# Nanobody mutations against the Rho guanine nucleotide exchange factor 7 PH domain

Target, the PH domain of human Rho guanine nucleotide exchange factor 7: DIKTLGNVTYMSQVLIQCAGSEEKNERYLLLFPNVLLMLSASPRMSGFIYQGKLPTTGMTITKLEDSENHRNAFEISGSMIERILVSCNNQQDLQEWVEHLQKQTK

Starting nanobody, numbered sequentially along the chain: EVQLVESGGGVVQPGGSLRLSCAASGFTIEGNMMYWYRQAAGIERELIASILNPSVIKYVDSVKGRFTISRDNSENTMYLQMNSLRAEDTGLYYCAKAELEFGPGGLLLWIPKYWGQGTLVTVSS

A model of the two together, with the target as the first chain:
């Protein structure tokens, strides 16, 4: 039941690059208190397509310095999580993600 | 106990501007997907803009570049700035609070559940 997830803590559109792939995918990350959902755009304005989820417990969040290959980025990793590179739209978006996720991984 | 009250509608000439407000009570707009809809005579309500936060905003093509959705969390109020108004923008404008539901095929939908009474916008020369 989706209502058991709680209120949305944060959401934004990002670029995702999973380990072992050169492909960068546009996704929306939707954060609830204990889980992070990965979504993609839907033709319906009110809709999003579910791509997967990660529990926030056990995540390690590493803020990355800007480089030629990514800007405004952080990395999600963990014992059960392949490394995921997340590129945000701007520094404010990056700060929001890092703050929210680090608070919830504790 | 959830209430939404729209205001700011009126009569304006083509090319003019209006700013609509949606005052919310009984919940906080922060963290909730909020919508603007409009309804012209003889047509079903059309979703025209959505906001969850400043990083998640969408518009229907017909209003892109002319309308701007925003919110003020401290006032618990959502806004719609409408510029370069056209006759086809005439209609009753509603704000709505949506709730997330699972749909078929892995689709997540924010379904409007609470509505305001609407505010009338008339664009005429």
């Amino acid at each position: 039941d989706i209502k058991t997830l709680g209120n949305v803590t944060y959401m934004s559109q990002v670029l995702i690059q999973c380990a072992g792939s050169e492909e960068k995918n546009e996704r929306y990350l939707l954060l609830f208190p204990n889980v992070l959902l990965m979504l993609s755009a839907s033709p319906r304005m009110s809709g999003f397509i579910y791509q997967g989820k990660l529990p926030t417990t056990g995540m390690t969040i590493t803020k990355l310095e800007d480089s030629e290959n990514h800007r405004n980025a952080f990395e999600i990793s963990g014992s059960m999580i392949e490394r995921i590179l997340v590129s945000c739209n701007n520094q404010q978006d990056l700060q929001e993600w890092v703050e929210h996720l680090q608070k919830q991984t504790k | 106990e959830v209430q939404l009250v729209e205001s700011g509608g009126g009569v304006v000439q083509p090319g003019g501007s209006l700013r609509l407000s949606c005052a919310a009570s009984g919940f906080t707009i922060e963290g909730n997907m909020m919508y603007w809809y409009r309804q012209a005579a003889g047509i079903e309500r059309e979703l025209i803009a959505s906001i969850l936060n400043p990083s998640v905003i969408k518009y229907v093509d017909s209003v892109k570049g002319r309308f701007t959705i925003s919110r003020d969390n401290s006032e618990n109020t959502m806004y719609l700035q409408m510029n370069s108004l056209r006759a086809e923008d005439t209609g009753l404008y509603y704000c709505a609070k949506a709730e997330l539901e699972f749909g078929p095929g892995g689709l997540l939908l924010w379904i409007p559940k609470y509505w305001g009474q609407g505010t009338l916008v008339t664009v005429s020369s």

Every structure and binding verdict here comes from computation, not measurement.

## Leu100→Pro

Introduced into the binder, Leu100→Pro improves predicted affinity and is carried forward. Both CDR3 side chains rest on target Ile2. Elsewhere, a few packing contacts disappear, but binder Lys58 gains hydrogen bonds to the backbone of target Met45 and Gly47, and binder Met33 reaches target Phe48. Proline may help by restraining the loop.

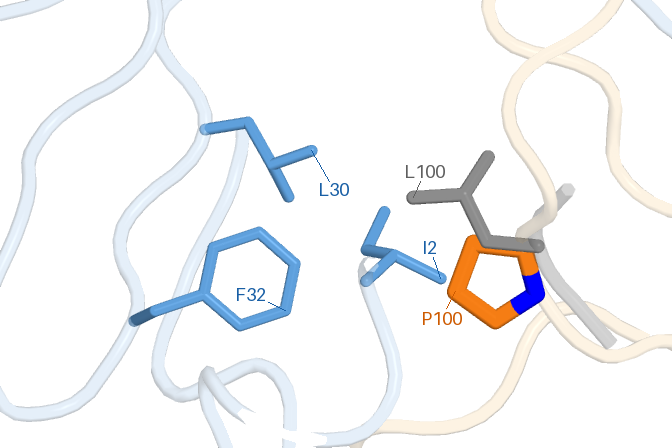
Leu100→Pro, old side chain gray and new orange, with target Ile2, Leu30 and Phe32 in blue. Throughout, dashed lines are the polar contacts of just the one model drawn; the text goes by what most predictions agree on, which may be fewer bonds.

## Pro54→Ser/Val56→Met/Trp110→Phe

The Pro54→Ser/Val56→Met/Trp110→Phe change helps predicted binding and becomes the incumbent. In CDR2, the longer Met56 keeps target Met11, Ser12 and Tyr28 and adds Phe48, while Ser54 grazes target Gln92. In CDR3, Phe110 preserves tryptophan's packing against target Met11, Leu30 and Phe48 and its backbone bond to Ser46. Methionine's reach may contribute, but no mutation is isolated.

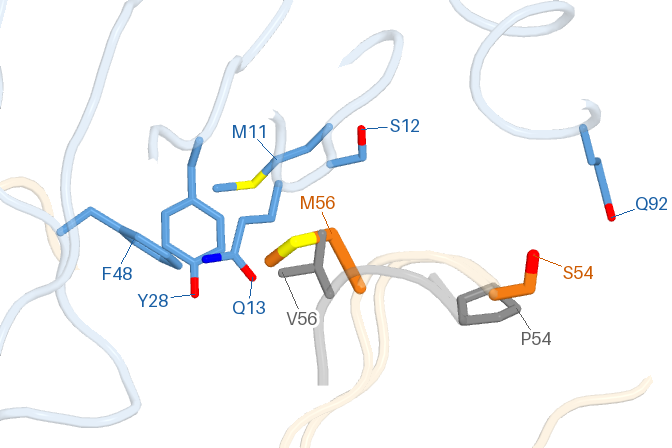
Val56→Met/Pro54→Ser with target Met11, Tyr28, Phe48 and Gln92.

## Ser50→Met/Asn53→Leu/Phe110→Leu

For Ser50→Met/Asn53→Leu/Phe110→Leu, predicted binding is far lower. No reliable pose emerges, so explanations are inferences from the incumbent. Leucine cannot reproduce the side-chain hydrogen bond from CDR2 Asn53 to the target Met11 backbone. Binder position 110 also loses its ring, and position 50 grows beside target Met45.

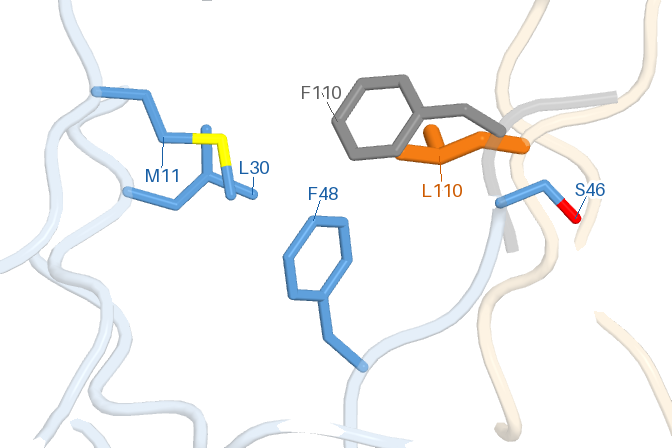
Phe110→Leu laid onto the incumbent's pose, with target Met11, Leu30 and Phe48.

## Asn53→Ser/Glu101→Arg/Leu109→Ile

Prediction places Asn53→Ser/Glu101→Arg/Leu109→Ile far below the incumbent. The shorter Ser53 touches target Met11 but loses the hydrogen bond and the packing against target Tyr10. In CDR3, Arg101 finds no steady partner, and Ile109 only brushes target Arg44, where leucine packed. New CDR1 bonds to target Asn7 and Val8 apparently cannot compensate.

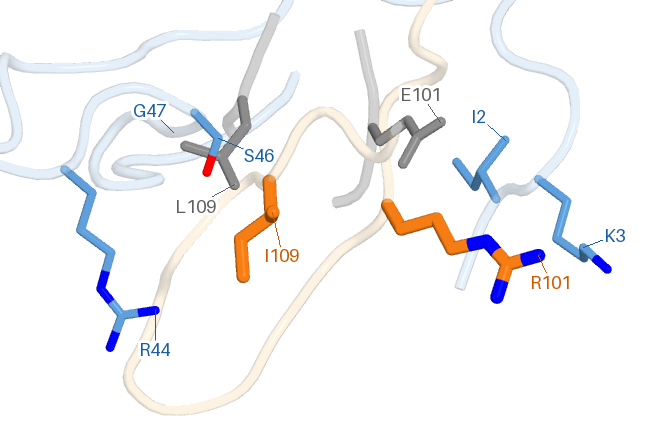
Leu109→Ile/Glu101→Arg with target Ile2, Lys3 and Arg44.

## Tyr35→Phe/Ser54→Gly/Leu108→Phe

With Tyr35→Phe/Ser54→Gly/Leu108→Phe in the binder, modelled affinity is compromised. CDR3 residue 108 keeps its backbone bond to target Phe48 but trades target Ile2 and Leu30 for Leu5, Leu37 and Leu39. CDR1 Phe35 settles against target Ser46, and Gly54 has no stable contact. Binder Pro100 also loses target Ile2, so the bulkier ring may disturb neighbouring packing.

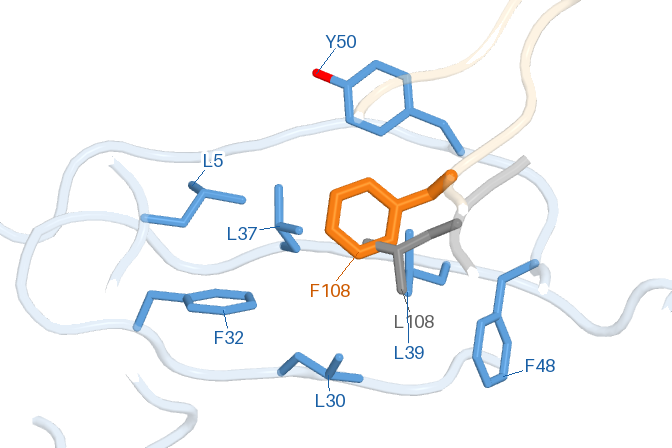
Leu108→Phe with target Leu5, Leu37, Leu39 and Phe48.

## Ser50→Leu/Ser54→Tyr/Leu108→Tyr/Phe110→Val

The Ser50→Leu/Ser54→Tyr/Leu108→Tyr/Phe110→Val change badly hurts predicted binding, leaving no dependable pose. Tyr108 would bring a hydroxyl toward hydrophobic target Ile2 and Leu30, and Val110 probably underfills the ring's place beside target Phe48. Enlarging both CDR2 serines may add crowding.

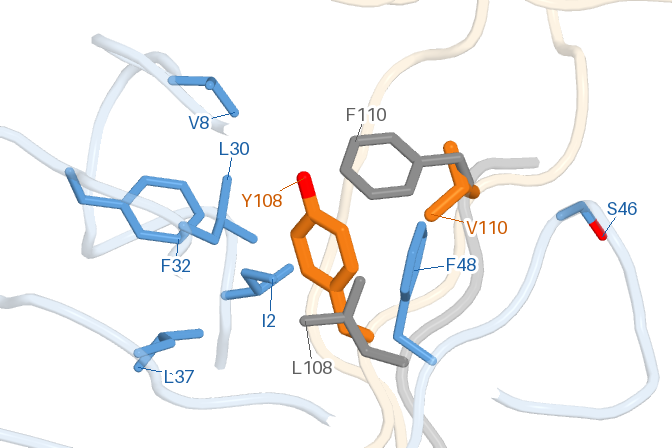
Leu108→Tyr/Phe110→Val laid onto the incumbent's pose, with target Ile2, Leu30 and Phe48.

## Asn53→Asp/Pro100→Gly/Leu108→Lys

For Asn53→Asp/Pro100→Gly/Leu108→Lys, expected binding is far lower, and the binder's placement is uncertain. Aspartate lacks asparagine's hydrogen-bond donor, glycine may loosen CDR3 beside target Ile2, and lysine would put a charge where leucine meets a hydrophobic surface.

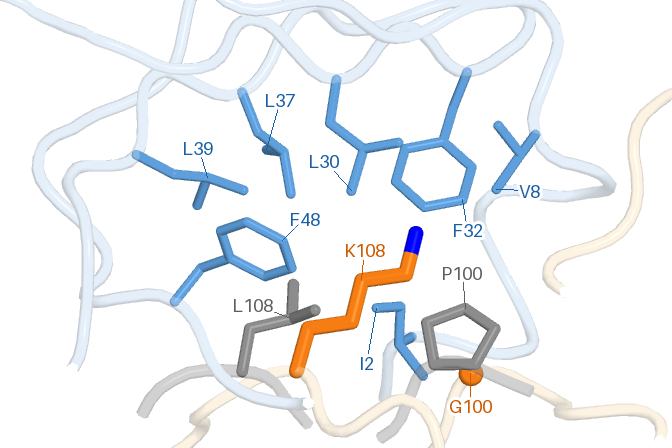
Leu108→Lys/Pro100→Gly laid onto the incumbent's pose, with target Ile2, Leu30 and Leu39.

## Gly106→Asn

Prediction puts Gly106→Asn about level with the incumbent, which stays. Both CDR3 residues bond backbone to backbone with target Tyr50, an interaction that needs no particular side chain and probably explains the tolerance.

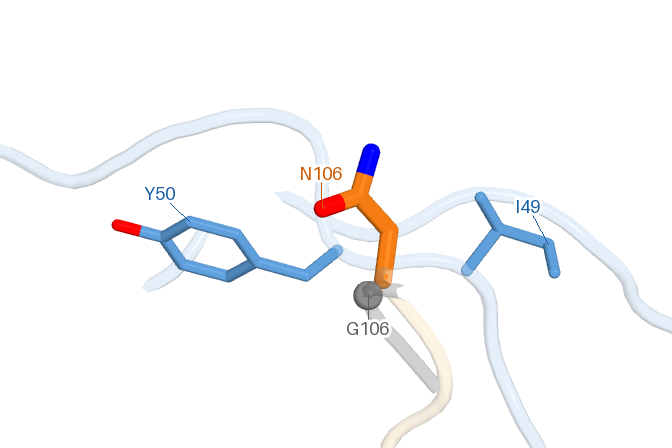
Gly106→Asn with target Ile49 and Tyr50.

## Ile29→Val/Ser55→Ala/Gly106→Asn/Leu109→Lys

Introduced together, Ile29→Val/Ser55→Ala/Gly106→Asn/Leu109→Lys improve computed affinity, and all four are carried forward. CDR2 Ala55 sits against target Ser12, which serine only skimmed, and Asn106 now adds packing against target Tyr50. Lys109 gives up target Arg44, while CDR1 residue 29 still has no steady contact. Binder Gly31 and Asn32 gain hydrogen bonds to target Val8 and Asn7, respectively. Since Gly106→Asn alone is neutral, the gain presumably involves its companions.

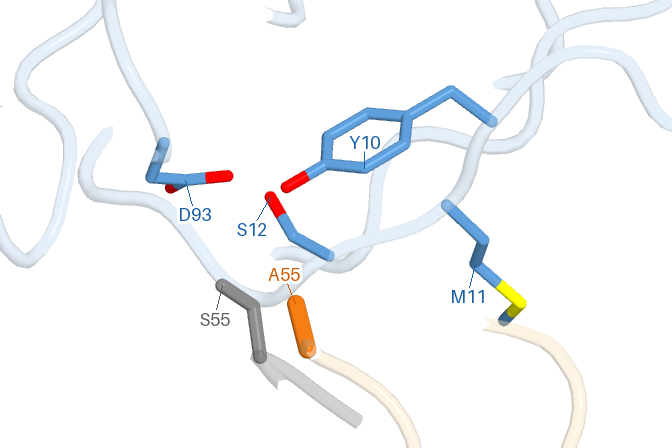
Ser55→Ala with target Tyr10, Ser12 and Asp93.

## Met33→Gln/Met56→Asn/Pro100→Leu/Phe102→Met

The Met33→Gln/Met56→Asn/Pro100→Leu/Phe102→Met change sharply weakens predicted binding. Asn56 bonds to the target Met11 backbone but surrenders methionine's packing across target Met11, Ser12 and Tyr28. In CDR3, Met102 keeps target Tyr50 and loses Ile2, while Leu100 adds target Phe32. Binder position 33 remains unengaged. Lost packing and a less restrained loop may outweigh the additions.

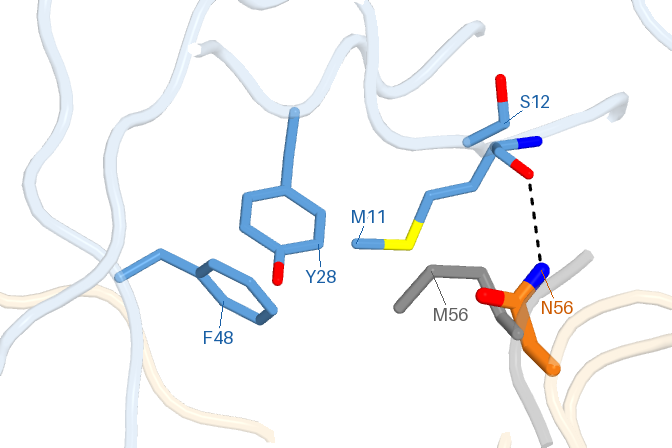
Met56→Asn with target Met11, Ser12 and Tyr28.

## Asn32→Ser/Ser54→Arg/Met56→Thr/Asn106→Gly

For Asn32→Ser/Ser54→Arg/Met56→Thr/Asn106→Gly, modelled binding is much lower, with no trustworthy pose. Ser32 may fall short of target Asn7, Thr56 offers less surface to target Met11 and Tyr28, and Gly106 has no side chain for target Tyr50. Arg54 would add bulk and charge near target Gln92.

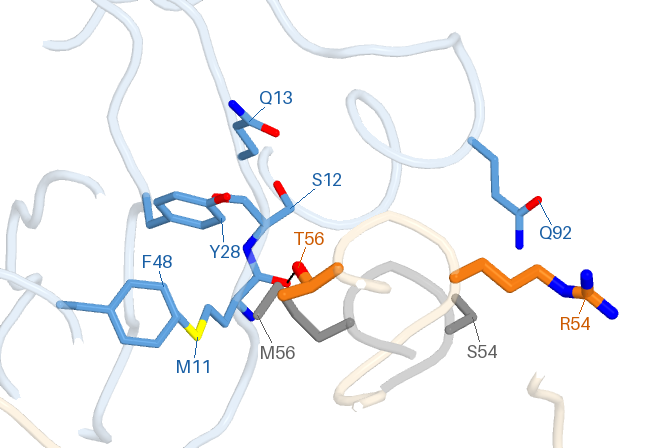
Met56→Thr/Ser54→Arg laid onto the incumbent's pose, with target Met11, Tyr28 and Gln92.

## Leu52→Gln/Ser54→Tyr/Leu107→His

Prediction ranks Leu52→Gln/Ser54→Tyr/Leu107→His far below the incumbent. In CDR2, Gln52 keeps target Met11 but loses Val8, and Tyr54 merely grazes target Asn90. CDR3 His107 exchanges target Met45, Gly47 and Phe48 for Ile49. The binder shifts and two CDR1 hydrogen bonds break, suggesting that polar residues seat it less well than these leucines.

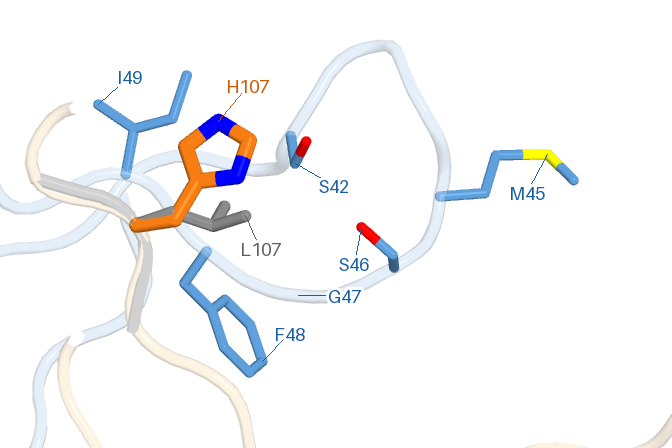
Leu107→His with target Met45, Gly47, Phe48 and Ile49.

## Thr28→Glu/Gly105→Ala/Leu108→Ile

Introduced into the binder, Thr28→Glu/Gly105→Ala/Leu108→Ile reduces predicted affinity. CDR1 Glu28 loses threonine's hydrogen bond to target Asn7, and CDR3 Ala105 just reaches target Ile49. Ile108 retains its backbone bond and target Ile2, but its packing moves from target Leu39 and Phe48 to Tyr50. Branching nearer the backbone may fit this patch less well.

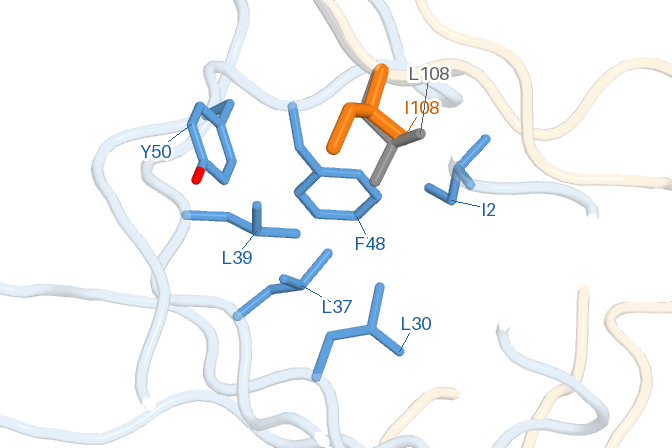
Leu108→Ile with target Ile2, Leu39, Phe48 and Tyr50.

## Glu30→Leu/Gly31→Leu/Asn53→Val/Asn106→Phe

The Glu30→Leu/Gly31→Leu/Asn53→Val/Asn106→Phe change greatly hurts computed binding. In a displaced pose, binder residues 31 and 53 lose their bonds to the backbone of target Val8 and Met11. Leu31 instead meets target Thr9, Val53 meets target Met11 and Tyr28, and Leu30 skims target Met11. Phe106 keeps only the backbone bond to target Tyr50. Nonpolar contact seems a poor substitute for the lost bonds.

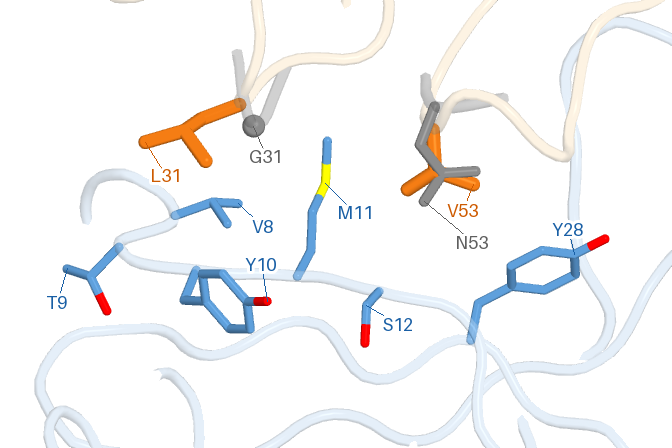
Asn53→Val/Gly31→Leu with target Val8, Thr9 and Met11, the old binder laid onto the new pose.

## Thr28→Leu/Asn53→Asp/Leu107→Ile

For Thr28→Leu/Asn53→Asp/Leu107→Ile, predicted binding is far lower and the pose is unresolved. Leu28 lacks a hydroxyl for target Asn7, and Asp53 probably cannot sustain the bond to target Met11. Ile107 may also fit differently against target Met45, Gly47 and Phe48.

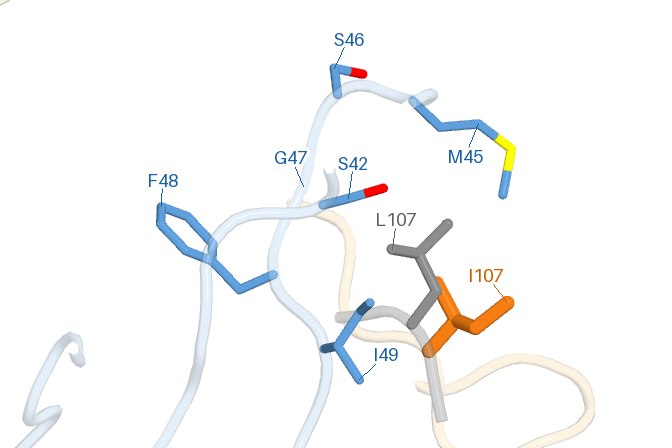
Leu107→Ile laid onto the incumbent's pose, with target Met45, Gly47 and Phe48.

## Gly31→Pro/Asn53→Ser/Asn106→Ser

Prediction places Gly31→Pro/Asn53→Ser/Asn106→Ser far beneath the incumbent. Pro31 lies against target Val8 and Thr9 without glycine's backbone bond, perhaps because proline constrains the chain and lacks an amide hydrogen. Ser53 again touches target Met11 without bonding, and Ser106 retains just the backbone bond to target Tyr50. The binder moves, separating its Asn32 from target Asn7.

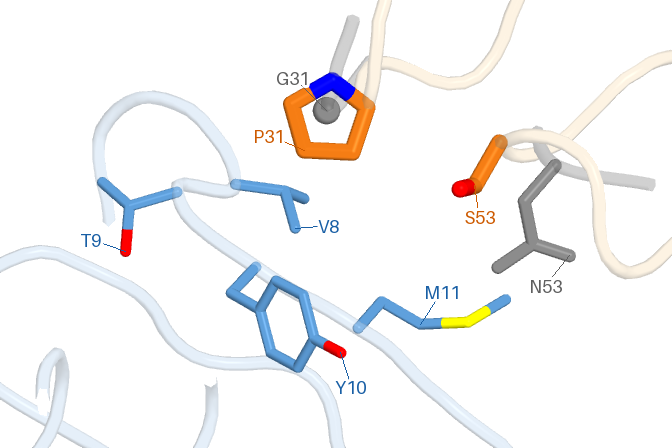
Gly31→Pro/Asn53→Ser with target Val8 through Met11, the old binder laid onto the new pose.

## Asn32→Thr/Met56→Ile/Glu101→Tyr

With Asn32→Thr/Met56→Ile/Glu101→Tyr in the binder, expected affinity is compromised. Ile56 keeps methionine's partners, and residue 101 still only grazes target Ile2. Thr32 loses the bond to target Asn7, while binder Leu107 and Phe110 lose target Phe48 and Met11, respectively. These losses plausibly explain the decline.

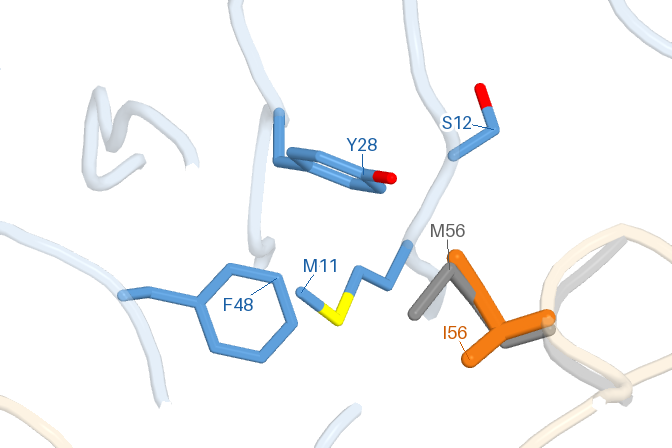
Met56→Ile with target Met11, Ser12 and Tyr28.

## Leu52→Ile/Ala55→Val/Phe102→Val/Phe110→Val

The Leu52→Ile/Ala55→Val/Phe102→Val/Phe110→Val change severely hurts predicted binding, and no convincing pose remains. Two valines probably cannot cover what the CDR3 rings do: target Ile2, Tyr50, Met11 and Phe48. The altered branching in CDR2 may also crowd target Val8 and Ser12.

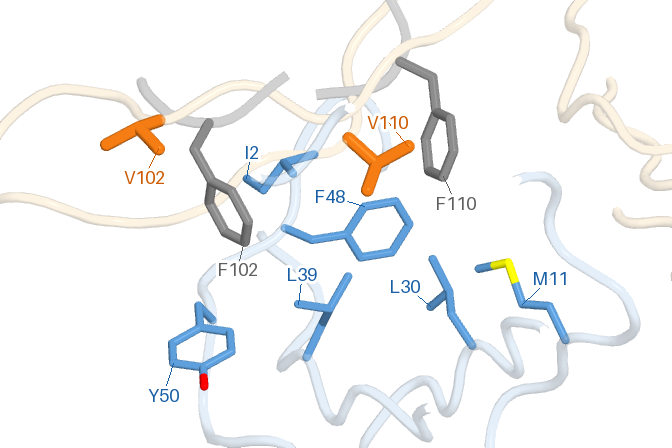
Phe110→Val/Phe102→Val with target Ile2, Met11, Phe48 and Tyr50.

## Asn53→Asp/Gly105→Leu/Leu107→Tyr/Lys109→Asn

For Asn53→Asp/Gly105→Leu/Leu107→Tyr/Lys109→Asn, modelled binding is far lower. The pose changes, with Asp53 touching target Met11 without a hydrogen bond and Tyr107 leaving leucine's partners for target Arg44 and Ile49. Leu105 finds no lasting contact. A new bond from Asn109 to target Arg44 appears insufficient to offset the losses.

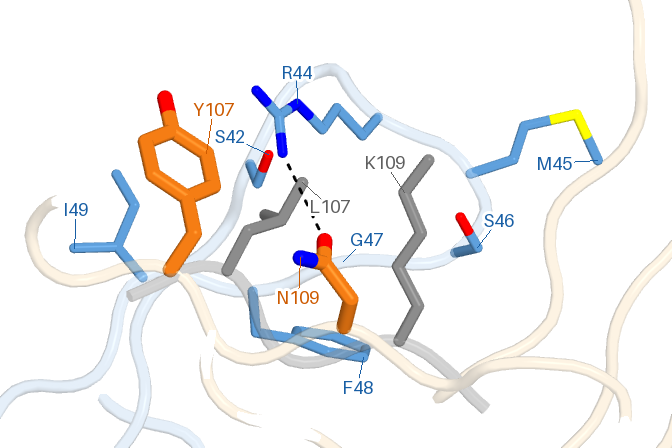
Leu107→Tyr/Lys109→Asn with target Arg44, Met45, Phe48 and Ile49.

## The final design

The best design carries Ile29→Val/Pro54→Ser/Ser55→Ala/Val56→Met/Leu100→Pro/Gly106→Asn/Leu109→Lys/Trp110→Phe. It is predicted to bind far better than the start, with a confidently modelled interface.

Final sequence: EVQLVESGGGVVQPGGSLRLSCAASGFTVEGNMMYWYRQAAGIERELIASILNSAMIKYVDSVKGRFTISRDNSENTMYLQMNSLRAEDTGLYYCAKAEPEFGPGNLLKFIPKYWGQGTLVTVSS

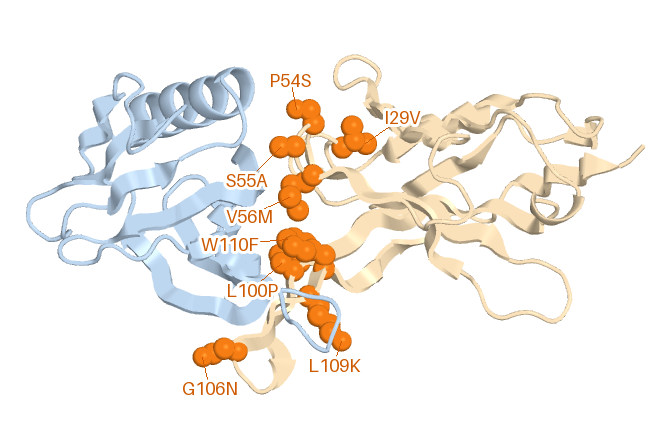
The final complex, target pale blue and binder pale orange, with side chains that differ from the start as orange spheres.

## What this target wants from a binder

The predictions favor hydrogen bonds to two stretches of target backbone, supported by hydrophobic packing. Most mutations come in groups, so individual preferences are largely inferred.

Along target Asn7 to Ser12, they favor binder Asn53, whose amide bonds to the target Met11 backbone; every candidate replacing it fares far worse. Binder Gly31 pairs with the target Val8 backbone, and polar Thr28 and Asn32 bond to target Asn7. Nonpolar Leu52, small Ala55 and long, flexible Met56 complete the binder's packing here.

Around target Met45 to Tyr50 and nearby Ile2 and Met11, they favor binder leucines at 107 and 108 and aromatic rings at 102 and 110. Binder residues 106 and 108 supply backbone bonds, with 106 accepting glycine or asparagine. Proline at binder position 100 is the only predicted gain isolated by a single mutation.

The predictions argue against replacing binder Asn53, even with aspartate, enlarging Gly31, removing the CDR3 rings, or putting polar, charged or differently shaped side chains in place of the interface leucines.